Student: The target is a DUF1259 domain-containing protein from Bacillota: MAREHLKLLGLCLQKIAGRPTRSPLVIAALFSFESMDSRGRTLNLGETVILQREINPFISALRERNIEVTALHNHWLFDKPRLFYIHFFSIEDPLSFARKVAEAFQVLKY

The starting binder is: MTVKKPNQTIEITDLDDDDPDLVRVTIHDKETGETKSKVMPRLFAEFMFILAENIPFDPTAPSSSGGIYIVRFRPPQ

In silico complex, binder last:
Amino acid sequence: MAREHLKLLGLCLQKIAGRPTRSPLVIAALFSFESMDSRGRTLNLGETVILQREINPFISALRERNIEVTALHNHWLFDKPRLFYIHFFSIEDPLSFARKVAEAFQVLKY
Amino acid sequence: MTVKKPNQTIEITDLDDDDPDLVRVTIHDKETGETKSKVMPRLFAEFMFILAENIPFDPTAPSSSGGIYIVRFRPPQ
């Protein structure tokens, strides 16, 4: 059963300096594809906010599917909340990338 | 093709024969009764729908005109 809380998870607020935030600068996952070649392969880019304990499982899920991790960093110097941002990419059919990423996201537990 | 979310229905429909590479994506909000639609490339719509089936999607989040963004959030630990 998918939890009906999937919408609530998108509304579950992070607080910065005591203030709730829904800013895409904080809580977004971003995906794009572009520059398709004659064989139907695109430059596929992804980025998501990630918790420290999720990093290694997520990297493993991406690497098992041949998606490269290209960056891992924080956005802010404060560590409450402690948030990281991971970037990944591939050159492949964009729908294949989308399926692999959707599968990798399943390791991000509630 | 239809993707169901708790408070919305998202539907992809073909356009007339003018351009088979374009589709209409229609979003119907069940709580407000609002319907929005946008024509976009078929490949982009399929890309978006594959991601949206397995990653939480917040319909209140701003969308980027140059890419897809999906609001990701983890519950409190």

Tutor: All the structures and outcomes we discuss are computed predictions, unverified by measurement.

Student: The binder's Leu51, in its helix, rests against target Phe31, Ala98 and Val101. What's the binding verdict on glutamate in its place?

Tutor: Unfavorable: much weaker predicted binding. The model finds no reliable pose, probably because burying a charge among nonpolar residues is costly. The starting design remains the parent.

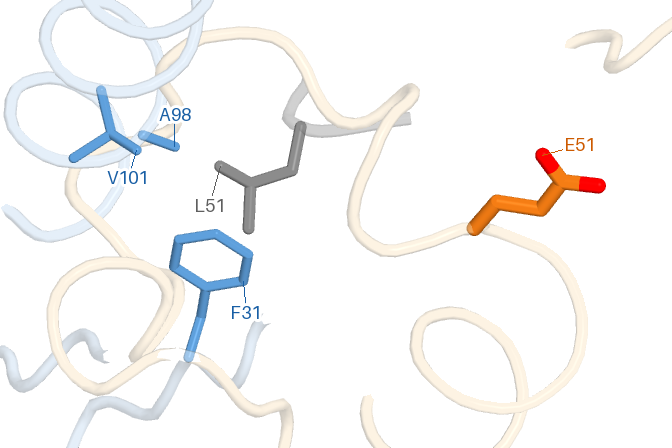
Glutamate (orange) in place of Leu51 (gray), overlaid on the parent's pose, with target Phe31, Ala98 and Val101 in blue. Only one of the repeated predictions is pictured each time, with dashes for its possible hydrogen bonds; some don't hold up in repeat predictions, and the text doesn't count them.

Student: Nearby, the binder's loop residue Ile55 touches target Phe31 and Phe105. Would you expect glutamate there, plus alanine in place of Leu51, to destabilise the complex?

Tutor: Yes, it is likely destabilised severely, and no pose can be trusted. Losing hydrophobic cover over target Phe31 is a plausible cause, though neither change can be singled out.

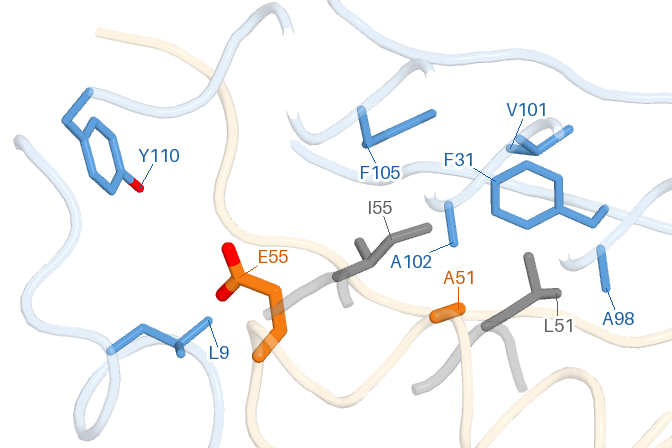
Alanine in place of Leu51 and glutamate in place of Ile55, with target residues including Phe31, Val101 and Phe105.

Student: In the binder's last strand, Ile70 touches target Phe31 and forms a backbone hydrogen bond with target Ala29. Would valine in its place disrupt binding?

Tutor: No, predicted binding looks undisturbed, and the parent stays. Valine keeps those contacts, so isoleucine's extra carbon seems dispensable. Binder Asn54 also settles against target Gln106.

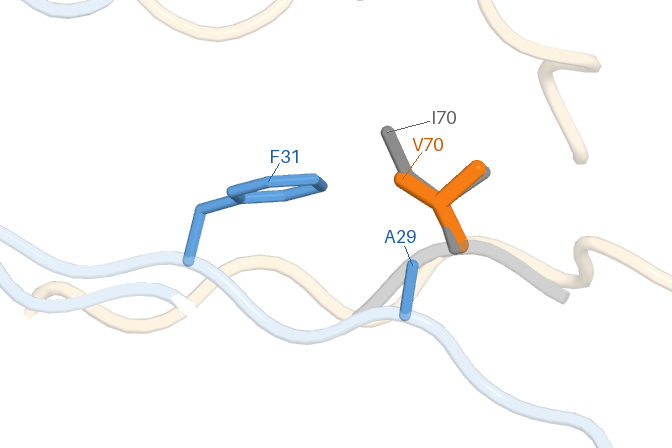
Valine in place of Ile70, with target Ala29 and Phe31.

Student: On that strand, Arg72 forms a salt bridge with target Glu54, hydrogen-bonds to the target backbone at Ile27 and Val49, and touches target Val49 and Leu108. What's the verdict on alanine there, with leucine in place of Ile55?

Tutor: Indifferent: no real difference in predicted binding, so neither is kept. The binder shifts, Leu55 still meets target Phe31 and Phe105, and Ala72 has no lasting partner. Arginine's contacts may be worth less than they appear, or the changes may offset each other.

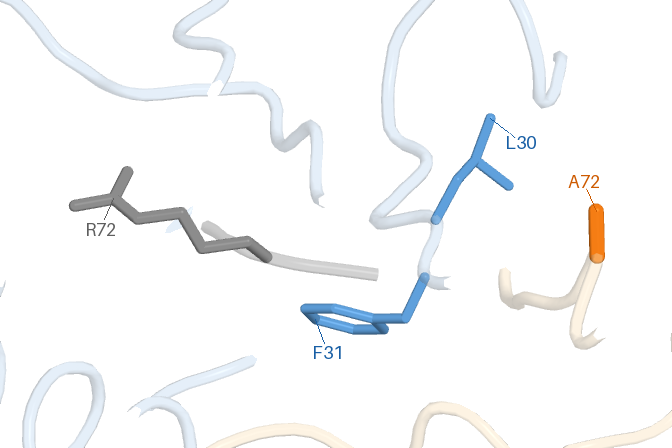
Alanine in place of Arg72, with the parent overlaid on the new pose near target Leu30 and Phe31.

Student: The same strand's Ile68 pairs its backbone with target Phe31. Would arginine in place of Ile68, together with alanine in place of Arg72, destabilise the complex?

Tutor: No, it is likely stabilised greatly, and this variant becomes the parent. Arg68 lies against target Glu34, and Ala72 against target Leu30. The strand slides into a new register, meaning new backbone partners: binder Tyr69 now pairs with target Phe33, and binder Val71 with target Phe31. That realignment and a positive charge near glutamate may explain the gain, but neither change earns the credit alone.

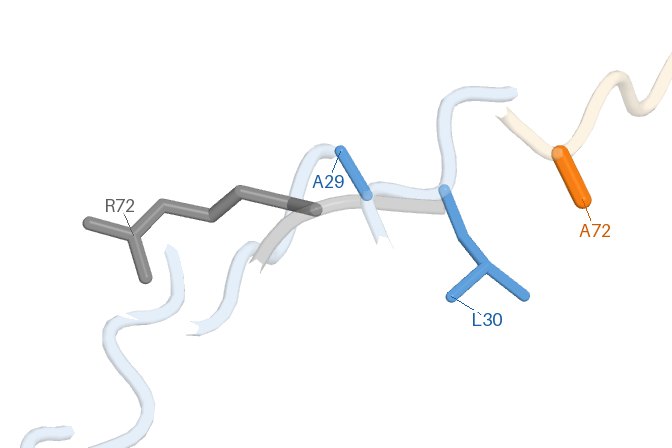
Alanine in place of Arg72, with the previous parent overlaid on the new pose near target Ala29 and Leu30.

Student: Besides pairing with target Phe33, the binder's Tyr69 leans against it. Would methionine in place of Tyr69 disrupt binding?

Tutor: Yes, predicted binding weakens. Met69 only grazes target Phe31 and Ser32, the binder moves, and its Val71 loses its backbone pairing. A flexible chain may be a poor substitute for the aromatic ring.

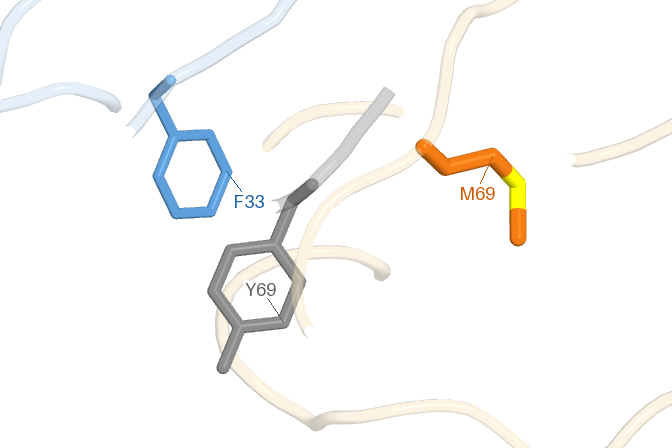
Methionine in place of Tyr69, with target Phe33.

Student: What's the verdict on leucine in place of Ala72, which touches target Leu30?

Tutor: Unfavorable: weaker binding is expected. Leu72 merely brushes target Ala29 and Phe31, and in the altered pose binder Tyr69 leaves target Phe33. This register may have little room for bulk at position 72.

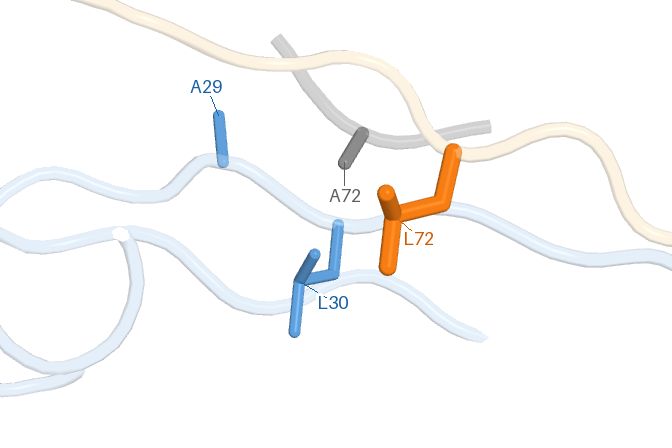
Leucine in place of Ala72, with target Ala29 and Leu30.

Student: Would you expect leucine in place of Val71, the backbone partner of target Phe31, to destabilise the complex?

Tutor: Yes, it is likely destabilised. The hydrogen bond survives, so the contacts don't explain why. Valine, branched close to the backbone, may simply suit a strand better.

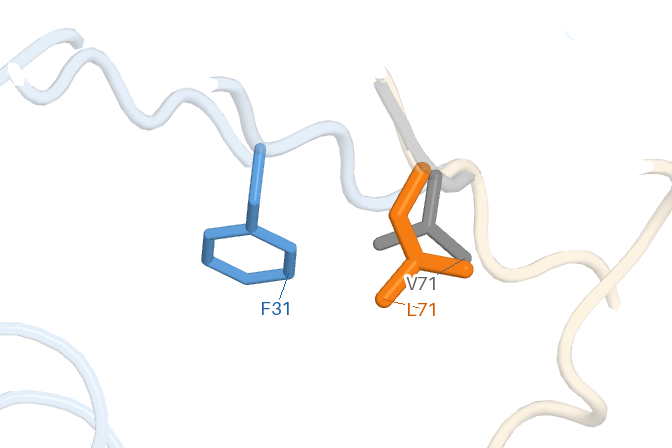
Leucine in place of Val71, with target Phe31.

Student: The binder's loop residue Phe57 sits against target Ile27 and Ala28. Would leucine in its place disrupt binding?

Tutor: Yes, modelled binding suffers. Leu57 makes no persistent contact, and the binder repositions, taking its Arg68 off target Glu34 and its Tyr69 off target Phe33. The larger ring may brace the strand's alignment.

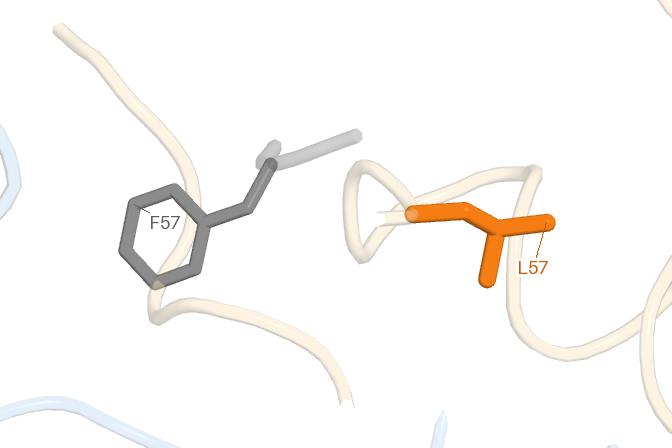
Leucine in place of Phe57, with the parent overlaid on the new pose and no target residue close enough to draw.

Student: In that loop, Pro56 has no regular target partner. What's the verdict on phenylalanine there, plus tyrosine in place of Arg68, the neighbour of target Glu34?

Tutor: Unfavorable: far weaker predicted binding. Phe56 reaches target Leu9, but Tyr68 hardly meets target Phe33, and the displaced strand loses other contacts. Losing proline's rigidity, arginine's charge or both could be responsible.

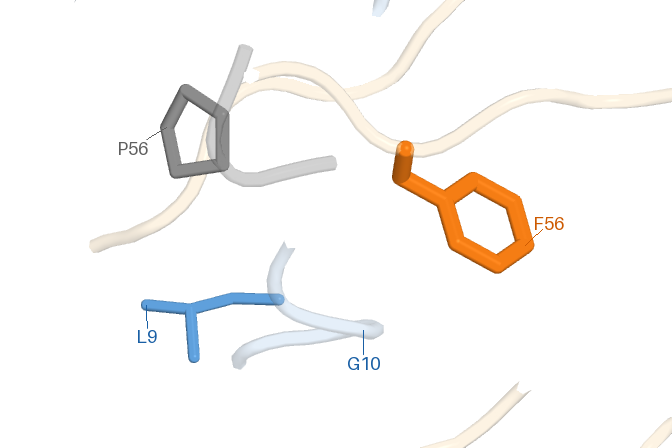
Phenylalanine in place of Pro56, with the parent overlaid on the new pose near target Leu9 and Gly10.

Student: Would leucine in place of Phe57 and methionine in place of Tyr69 together destabilise the complex? The phenylalanine touches target Ile27 and Ala28, the tyrosine target Phe33.

Tutor: Yes, it is likely destabilised. Leu57 comes away, Met69 moves to target Leu30, and binder Ile70 takes over the pairing with target Phe31. This alternative register seems to fit less well.

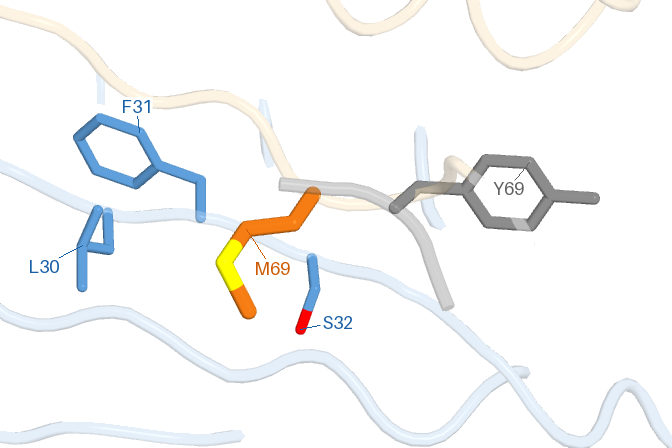
Methionine in place of Tyr69, with the parent overlaid on the new pose near target Leu30, Phe31 and Ser32.

Student: Binder Tyr69 and Val71 pair with target Phe33 and Phe31. Would methionine in place of Tyr69 with leucine in place of Val71 disrupt binding?

Tutor: Yes, binding is predicted to weaken, as with each alone. Met69 only skims target Phe31 and Ser32, and Leu71 target Ala29 and Leu30, which suggests a loosened strand.

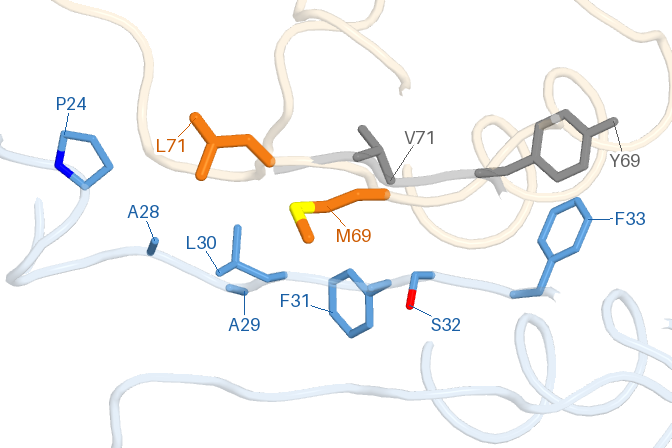
Methionine in place of Tyr69 and leucine in place of Val71, with target Pro24 and Ala28 through Phe33.

Student: Just before that strand, the binder's Gly67 lightly brushes target Phe33, Glu34 and Ser35. What's the verdict on proline in its place?

Tutor: Unfavorable: a large drop in predicted binding. Pro67 finds no stable contact, the pose changes, and binder Tyr69 loses target Phe33. Proline may forbid a loop shape that leads the strand into position.

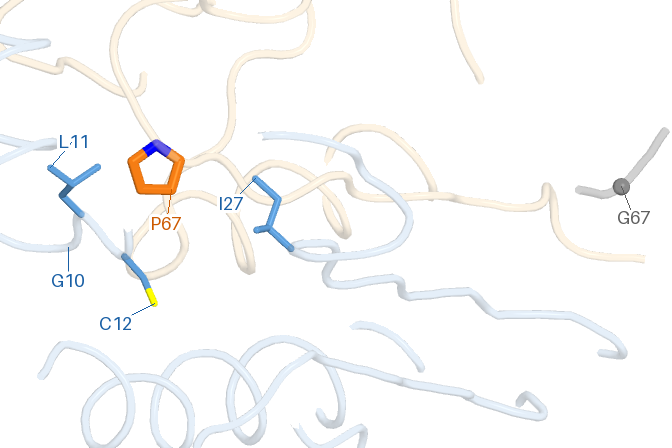
Proline in place of Gly67, with the parent overlaid on the new pose near target Gly10, Leu11, Cys12 and Ile27.

Student: Would leucines in place of both Phe57, beside target Ile27 and Ala28, and Val71, paired with target Phe31, destabilise the complex?

Tutor: Yes, it is likely destabilised. The binder shifts, with Leu71 on target Leu30, Leu57 disengaged and Tyr69 parted from target Phe33. Both changes may contribute, since each fares worse alone.

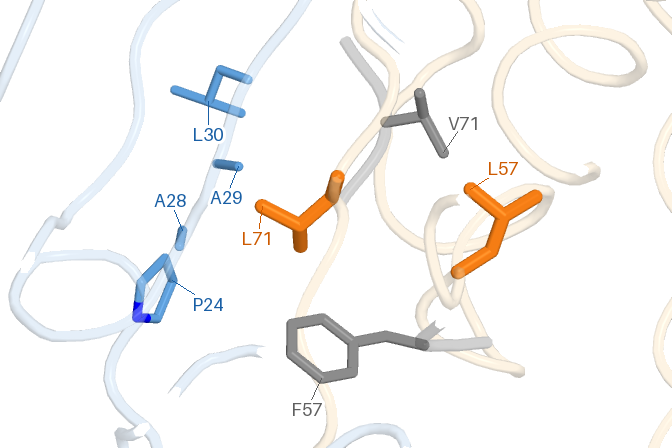
Leucines in place of Phe57 and Val71, with the parent overlaid on the new pose near target Pro24, Ala28, Ala29 and Leu30.

Student: Would leucine in place of Ile55, which touches target Phe31 and Phe105, disrupt binding on its own?

Tutor: No, it enhances predicted binding and joins Arg68 and Ala72 in the new parent. Leu55 keeps those contacts and also reaches target Ala102, so its different branching probably fills this hydrophobic patch better.

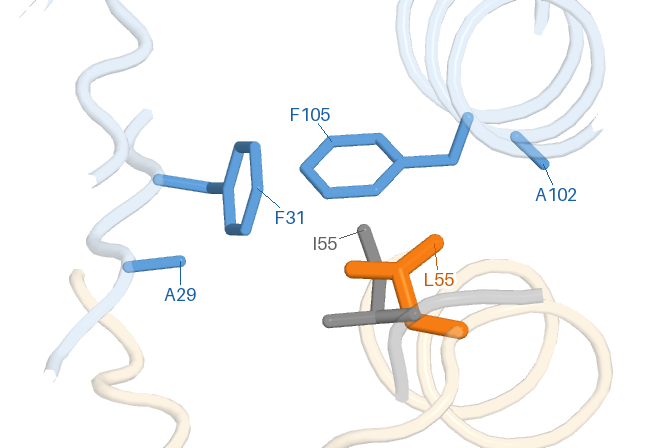
Leucine in place of Ile55, with target Ala29, Phe31, Ala102 and Phe105.

Student: The binder's Ser64, in the preceding strand, has no consistent target contact, while its Tyr69 still pairs with target Phe33. What's the verdict on alanine in place of Ser64 with methionine in place of Tyr69?

Tutor: Unfavorable: much weaker modelled binding. Ala64 also lacks a partner, Met69 moves onto target Ser32 as the pose alters, and binder Arg74 loses target Pro24. The missing ring is a suspect, but this variant cannot separate the changes.

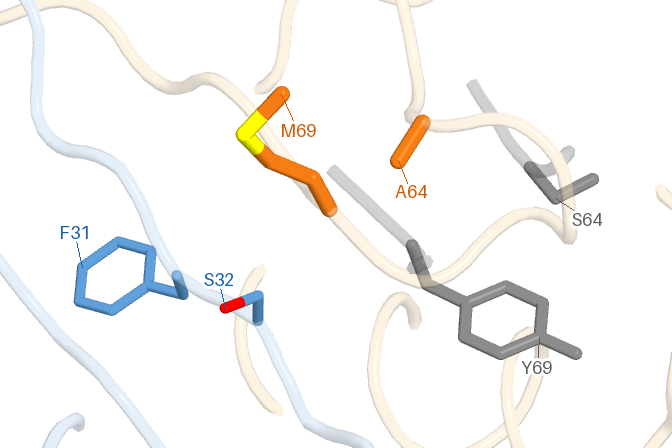
Alanine in place of Ser64 and methionine in place of Tyr69, with the parent overlaid on the new pose near target Phe31 and Ser32.

Student: In this parent, would methionine alone in place of Tyr69, against target Phe33, destabilise the complex?

Tutor: Yes, it is likely destabilised severely, even with Ser64 intact. Yet Met69 keeps the hydrogen bond and packing with target Phe33, and binder Val71 gains packing against target Phe31. The contacts don't account for the loss, though the ring itself seems to matter.

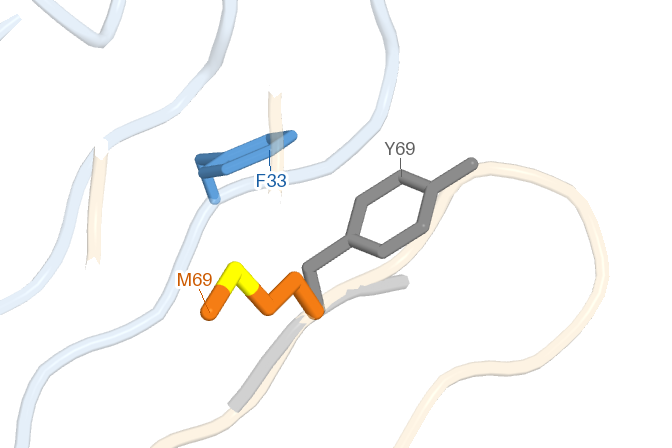
Methionine in place of Tyr69, beside target Phe33.

Student: Which design comes out best overall?

Tutor: The one with leucine in place of Ile55, arginine in place of Ile68 and alanine in place of Arg72. It is predicted to bind far better than the starting design, with a confidently modelled interface: MTVKKPNQTIEITDLDDDDPDLVRVTIHDKETGETKSKVMPRLFAEFMFILAENLPFDPTAPSSSGGRYIVAFRPPQ

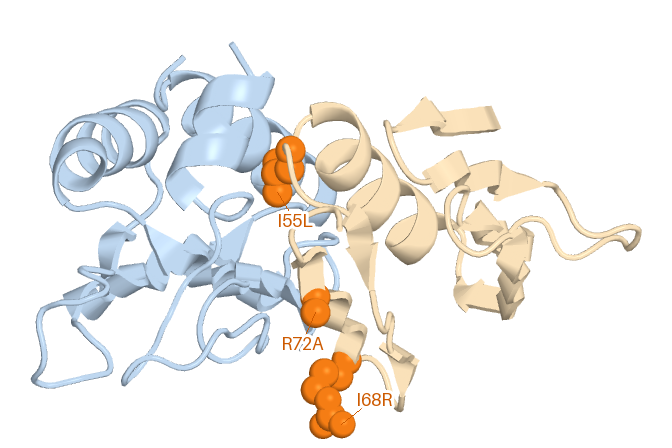
The final complex, with the target pale blue, the binder pale orange, and its Leu55, Arg68 and Ala72 side chains as orange spheres.

Student: What does this target want from a binder?

Tutor: The predictions favor a hydrophobic helix face beside a paired strand. Binder Leu43, Phe44, Phe47, Ile50, Leu51 and Leu55 cover target Phe31, Phe33 and the helical surface from Pro94 to Phe105. Of these, only 51 and 55 are varied here, and leucine does best at both.

The binder's Tyr69, Val71 and Phe73 pair with target Phe33, Phe31 and Ala29. In this register, the predictions favor a binder with aromatic rings at 57 and 69, flexible glycine at 67, valine at 71 and small alanine at 72. Arginine at 68 looks suited to target Glu34, though its effect is never isolated.

They disfavor charge in the hydrophobic patch, proline at 67, methionine at 69 and leucine at 57, 71 or 72. Many of those changes also move the strand, so check its backbone pairing even after a conservative substitution.